Student: One tryptophan stands out at this site, with side chains from both binder helices gathered around it. The target is a glutathione S-transferase family protein from Pseudomonadota: MSRTLYSGNRNASSWAFRAWLALREQNIEFDEIIVDIRRPQRWKNLSEIGQFSPPAAVPVLLDGESVIYDSSAIMEYANELGAGELLPKDLVLRAQARSFVAWQHSTFSRVCPCLSFESAFYKEKKQLTANEIKTANWVYSIWEAHLTKSTGAYLFGDFSLADIALVPSVLRLKSHCPVSKEFPLTRRWVQQLLQREYVQEWLNQAYALDPIYCEGYYSS

The starting design is a 64-residue minibinder: KTRAELEARFAELLDEHRNYKAVVPYGGQEELREMITHSTIAVAKKLEKLGGYNVPAVRAYLAQ

Modelled complex:
């Protein structure tokens, strides 16, 4: 009956975005509390989250009295509440999709750190450094290689948690560095991801918010 | 922009660092920690050019 997602500002919380997408793509009903994670109220609000969720972070899902954190656990839970359609049926392919989600959480979320999730929503973008361009293209080449092996339109065939996990990273990089024509599968995949109804819903709300400018972005 | 404005911002960022440590005492939220560090260093560099600040010392403090 009662499910509540504690999320974050649409233009600030990429991890809440991932959890929210998994719930929405599985058509799971939930109430949402958008926690203001901007300064100055961030620390008061995160401290309050910490009273019932140890990481003191968003996203957090309450399902009745049960507290579920972190973003990846909520994503897995959403898949299990639904029909399990957000992961491959094949055992090995499913394990590989989970490996990619773990790799995204540990690595891709941190590439090109000046190209933050917040900066994806800036109207005016900085000039990229040579290293940022090189790194973005390296990431695109990795996505291209995985898409080449896929039997469908998405990273592991059908749309999955691996694709959801990458949506914020796709936005960060693509909004700054166009995907080169040498990565045609990645170009098509990025278009397909960003055209999804629920992705568009979040992005429309994120673009409507005042930008959150980070120090050093334009001078980096 | 002015020295006074930069110093006020630097103080705010040091407060952000302390709040992070208080709310996330066991570590974690690495992107947030990195963002606070990056912003603090960016402001510290501007202040160092104006005199009286030491970017290496700021980095050492933030790394504790």
């Amino acid at each position: 009956m009662s499910r509540t997602l504690y999320s974050g500002n649409r233009n600030a919380s990429s991890w809440a975005f991932r959890a929210w997408l998994a719930l929405r793509e599985q058509n799971i009903e939930f109430d949402e509390i958008i926690v203001d994670i901007r300064r100055p109220q961030r620390w008061k609000n995160l401290s309050e989250i910490g009273q019932f969720s140890p990481p003191a972070a968003v996203p957090v899902l309450l399902d009745g009295e049960s507290v579920i954190y972190d973003s990846s656990a909520i994503m897995e839970y959403a898949n299990e509440l639904g029909a399990g359609e957000l992961l491959p049926k094949d055992l090995v392919l499913r394990a590989q999709a989970r490996s990619f989600v773990a790799w995204q959480h540990s690595t891709f979320s941190r590439v090109c750190p000046c190209l933050s999730f917040e900066s994806a929503f800036y109207k005016e973008k900085k000039q990229l450094t040579a290293n940022e361009i090189k790194t973005a293209n390296w990431v695109y080449s990795i996505w291209e290689a995985h898409l080449t092996k896929s039997t469908g339109a998405y990273l592991f065939g059908d749309f999955s948690l691996a694709d959801i996990a990458l949506v914020p990273s796709v936005l960060r990089l693509k909004s700054h560095c166009p995907v080169s024509k040498e990565f045609p599968l990645t170009r098509r995949w990025v278009q397909q991801l960003l055209q999804r109804e629920y992705v568009q819903e979040w992005l429309n709300q994120a673009y409507a918010l005042d930008p959150i400018y980070c120090e050093g972005y334009y001078s980096s | 922009k002015t020295r006074a404005e930069l110093e006020a911002r630097f103080a705010e960022l040091l407060d952000e660092h302390r709040n992070y440590k208080a709310v996330v005492p066991y570590g974690g939220q690495e992107e947030l920690r990195e963002m606070i560090t990056h912003s603090t260093i960016a402001v510290a560099k501007k202040l160092e050019k104006l005199g009286g600040y030491n970017v290496p010392a700021v980095r050492a403090y933030l790394a504790q």

Tutor: That is the target's W43. Its R39, R42, R110 and E215 offer charged partners too. Every structure and outcome we discuss is a computer prediction, with nothing measured.

Student: Binder R9, in helix 1, forms a salt bridge with target E215 but sits near the like charge of R39. What does R to K at position 9 do?

Tutor: The design underperforms in silico. Lysine keeps the charge, so arginine's reach may matter, but the binder's placement is too uncertain to tell.

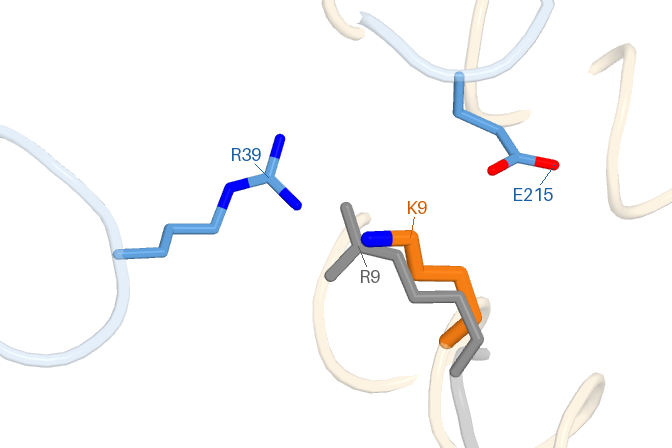
R to K at position 9, with the old side chain gray, the new one orange, and target R39 and E215 blue. The close-ups each come from a single predicted structure, whose polar contacts are dashed; only those that persist from model to model count as bonds in the text.

Student: How about E to S at position 16, Y to E at position 20 and E to F at position 31? Binder E16 pairs with target R42, rests against R39 and hydrogen-bonds to W43. Y20 also touches that tryptophan, and E31 hydrogen-bonds to target W15 and S109.

Tutor: This is a poorer predicted binder, with no dependable structure. The blame can't be assigned to any one mutation.

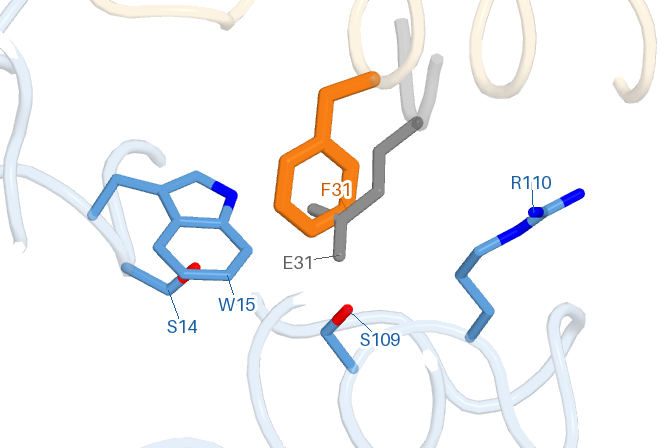
E to F at position 31, overlaid on the earlier pose beside target W15, S109 and R110.

Student: In helix 2, S39 hydrogen-bonds to target E215. What about S to T at position 39?

Tutor: It is predicted to bind more weakly. The added methyl might disturb that bond, though the new contacts are unresolved.

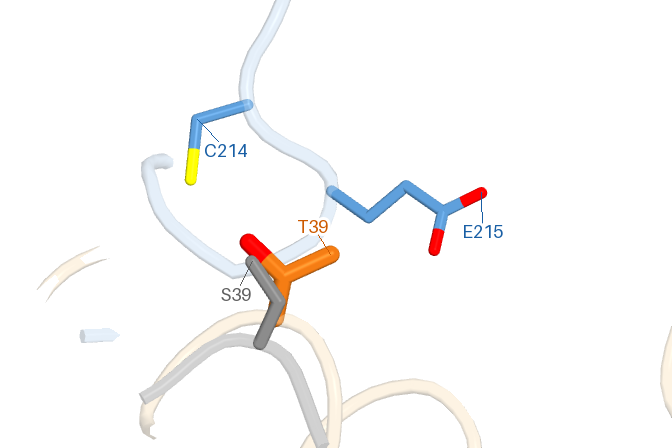
S to T at position 39, near target C214 and E215.

Student: Suppose we combine Y to L at position 20, M to Y at position 35 and S to R at position 39. The old residues respectively lean on target W43, graze E118 and bond to E215.

Tutor: The modelled interface deteriorates. No reliable arrangement emerges, so the cause stays open.

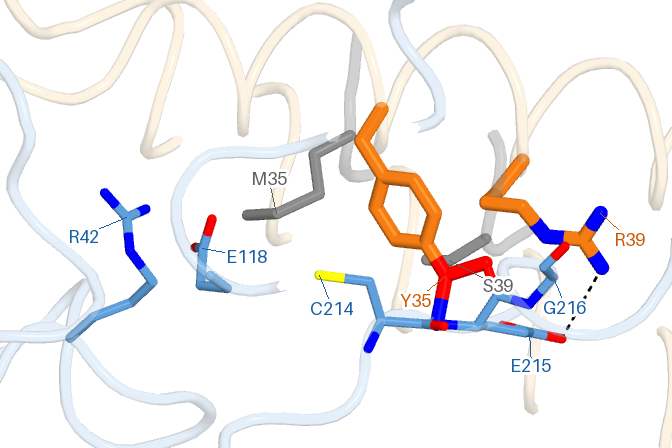
M to Y at position 35 and S to R at position 39, with target R42, E118 and E215.

Student: Binder A42 lies against target E215. And A to V at position 42?

Tutor: That is expected to be a weaker binder, and there are no trustworthy contacts to explain why.

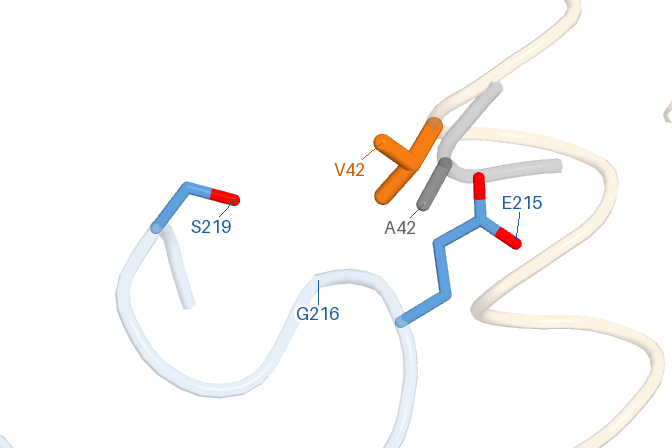
A to V at position 42, near target E215, G216 and S219.

Student: What about E to L at position 16 alone, where the glutamate meets target R39, R42 and W43?

Tutor: It underperforms in silico. The geometry is uncertain, but leucine can neither pair with arginine nor accept tryptophan's hydrogen bond, which probably costs it.

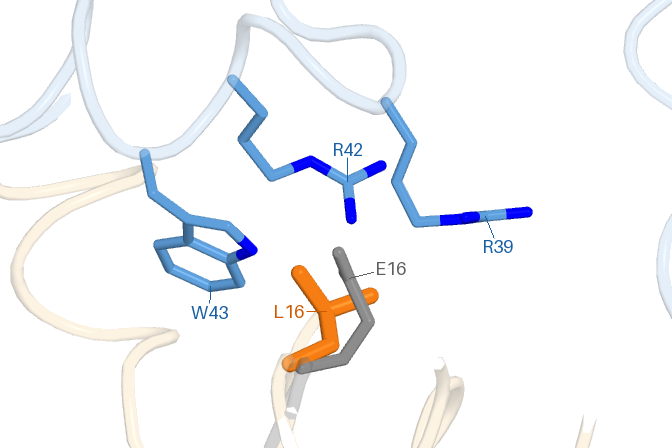
E to L at position 16, overlaid on the earlier pose beside target R39, R42 and W43.

Student: And that mutation together with E to D at position 12 and Y to Q at position 20? E12 forms a salt bridge with target R39, while Y20 contacts target W43.

Tutor: Predicted binding is weaker, with no clear placement. The leucine is unfavorable alone, so this says little about its companions.

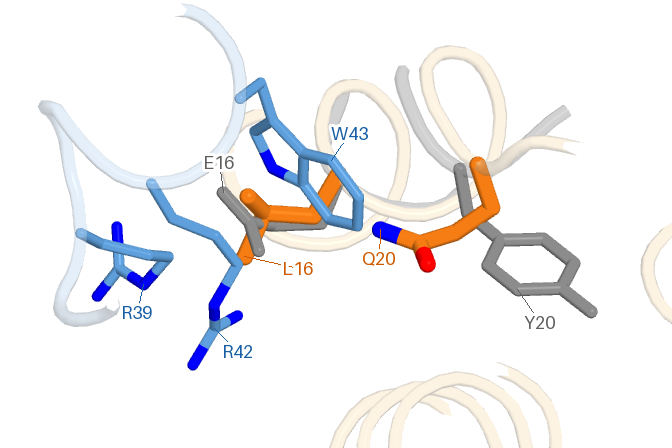
E to L at position 16 and Y to Q at position 20, overlaid on the earlier pose near target R39, R42 and W43.

Student: Take E to F at position 12, E to V at position 16 and V to L at position 23. The glutamates pair with target arginines, and V23 touches target W43, L46 and S47.

Tutor: The design is a poorer predicted binder whose position is unsettled. Losing both acids is a plausible cause, but no mutation is isolated.

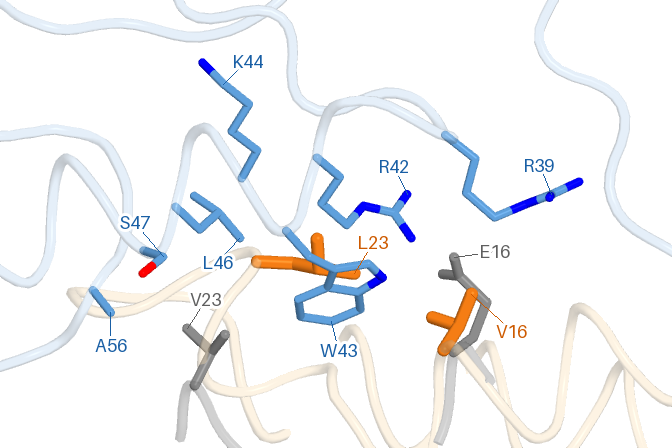
V to L at position 23 and E to V at position 16, overlaid on the earlier pose near target R39, R42, W43 and L46.

Student: Binder E34 makes a salt bridge with target R110. What happens with E to K at position 34?

Tutor: The modelled interface deteriorates. Repulsion between positive charges is a reasonable inference, though no firm structure supports it. The starting sequence remains the best design so far.

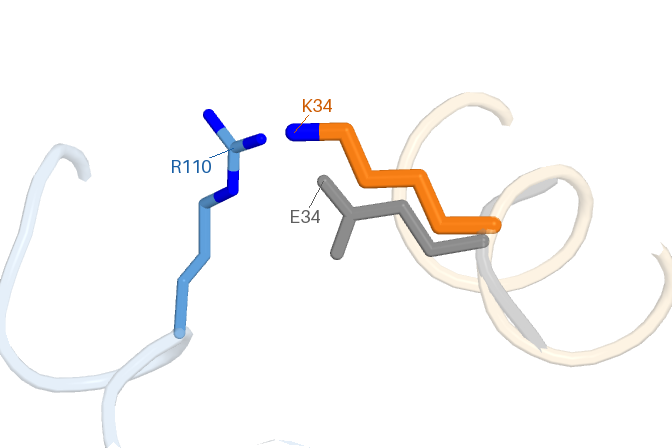
E to K at position 34, overlaid on the earlier pose beside target R110.

Student: Binder H38 only brushes target C114, E215 and G216. How does H to R at position 38 fare?

Tutor: It outperforms the start in silico and becomes the best design so far. R38 lies against target P113 and hydrogen-bonds to its backbone, probably thanks to arginine's longer reach. Binder M35 also gains contact with target C214, and V43 with target E215.

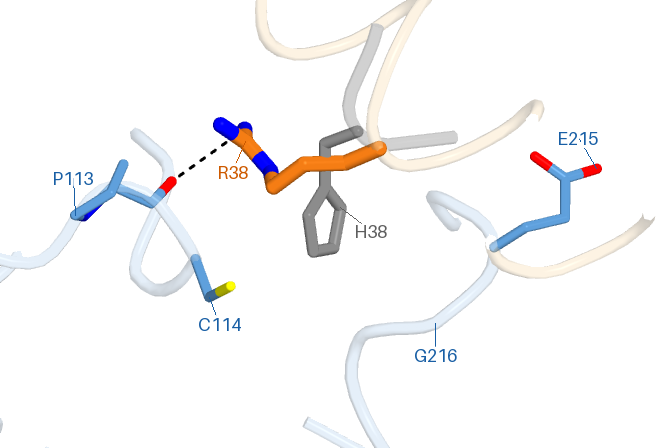
H to R at position 38, with target P113, C114, E215 and G216.

Student: Keeping R38, what about V to Y at position 24? That loop valine has no consistent contact with the target.

Tutor: This is predicted to bind far more tightly, and Y24 is carried forward. It packs against target A56 and hydrogen-bonds to its backbone, suggesting that tyrosine spans a gap valine cannot. That apparently outweighs the losses: binder Q29 gives up its own bond to A56, and V23 leaves target L46 and S47.

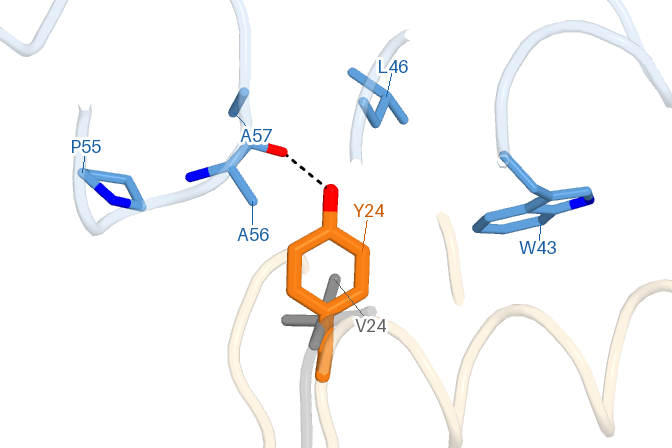
V to Y at position 24, with target W43, P55, A56 and A57.

Student: V23 now touches only target W43. And V to R at position 23?

Tutor: It is a far poorer predicted binder, so valine stays. Arginine still touches W43, so the contacts don't explain the drop. Perhaps a charge is costly in this largely nonpolar spot.

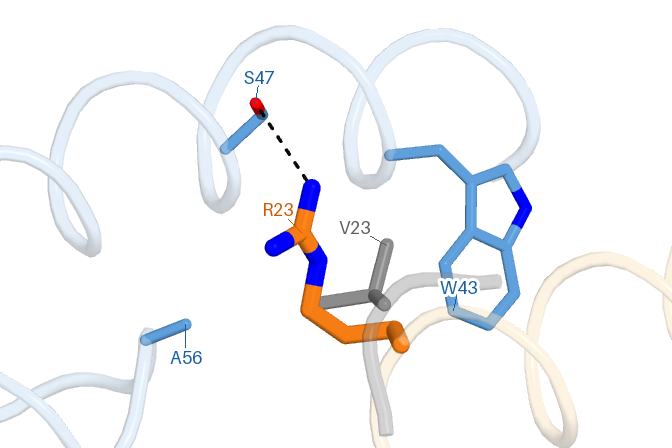
V to R at position 23, near target W43, S47 and A56.

Student: Consider E to D at position 16, V to L at position 23 and A to V at position 42. Here E16 touches target R39 and hydrogen-bonds to W43, V23 meets target W43, and A42 meets target E215.

Tutor: The modelled interface improves, making this the best design so far. D16 keeps those contacts and adds a salt bridge to target R39, with which binder E12 also pairs again. L23 trades target W43 for L46, S47 and A56, while V42 touches target E215 and G216.

Better charge pairing and fuller packing may both help, but no single mutation can take the credit. V42 alone underperforms in the starting design, so it may depend on context or simply be outweighed here.

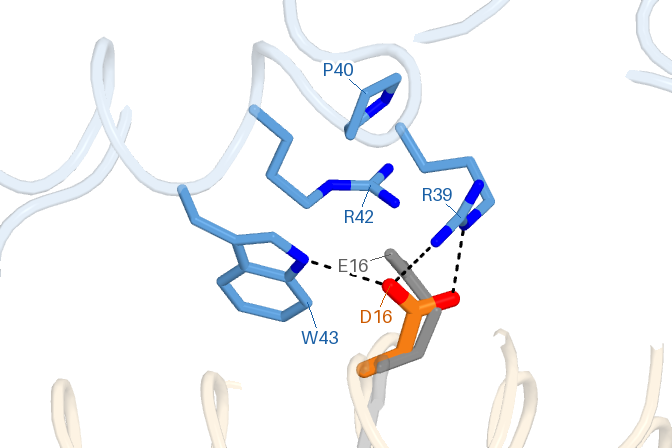
E to D at position 16, with target R39, R42 and W43.

Student: From there, what does L to A at position 23 do, given leucine's contacts with target L46, S47 and A56?

Tutor: The design is expected to be a weaker binder, and L23 stays. Alanine touches only target W43 and seems too small to fill the space.

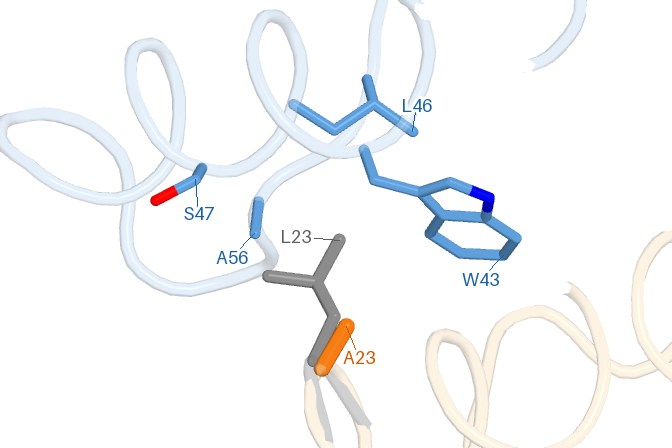
L to A at position 23, with target W43, L46, S47 and A56.

Student: Binder N19 rests on target W43. What about N to Q at position 19?

Tutor: Predicted binding is essentially unchanged. Glutamine touches the same tryptophan, so either amide appears to fit. N19 is retained.

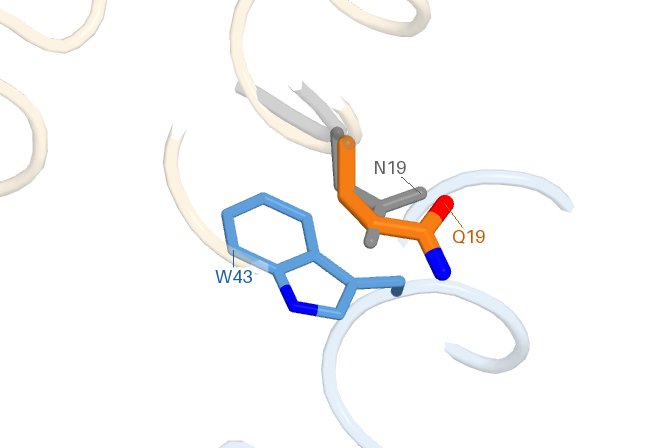
N to Q at position 19, beside target W43.

Student: And D to W at position 16, where the aspartate pairs with target R39 and hydrogen-bonds to W43?

Tutor: It underperforms the best design so far in silico. The new ring touches both residues but makes neither polar interaction. Target R39 also loses its salt bridge with binder E12, although it gains contact with binder M35 and is no longer close to R9. As with leucine here, packing seems a poor substitute for an acid.

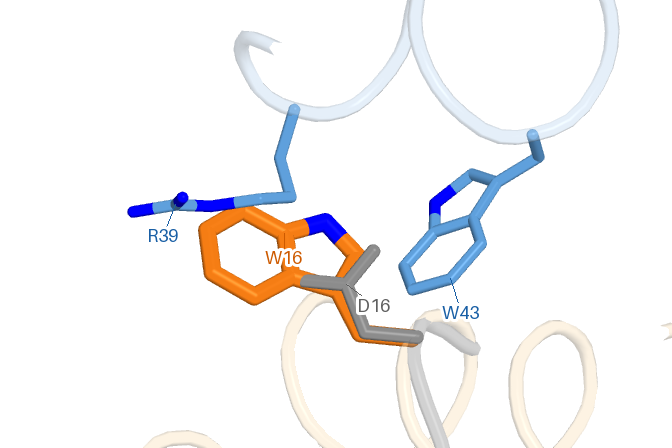
D to W at position 16, with target R39 and W43.

Student: Which design comes out best overall?

Tutor: The one carrying D16, L23, Y24, R38 and V42. It is a far better predicted binder than the start, with a confidently modelled interface: KTRAELEARFAELLDDHRNYKALYPYGGQEELREMITRSTIVVAKKLEKLGGYNVPAVRAYLAQ

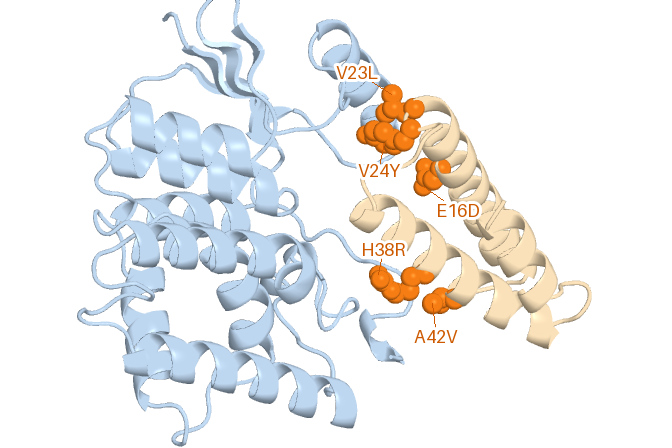
The whole complex, with the target pale blue, the binder pale orange and side chains that differ from the start as orange spheres.

Student: So what does this target want from a binder?

Tutor: The predictions favor surrounding target W43 with an amide at binder position 19 and the packing side chains Y20, L32 and I36. They favor acids facing the target's arginines, most clearly at positions 16 and 34, with E12 also pairing. Tyrosine at 24 and arginine at 38, both able to reach target loops, each help as single mutations, the tyrosine greatly. Position 23 suits a sizeable aliphatic residue such as leucine. Binder R9 and S39 engage target E215, and binder E31 bonds to target W15.

The predictions argue against a hydrophobic residue at 16, lysine at 34, and arginine or alanine at 23. Even the conservative choices of lysine at 9 and threonine at 39 weaken predicted binding in the starting design.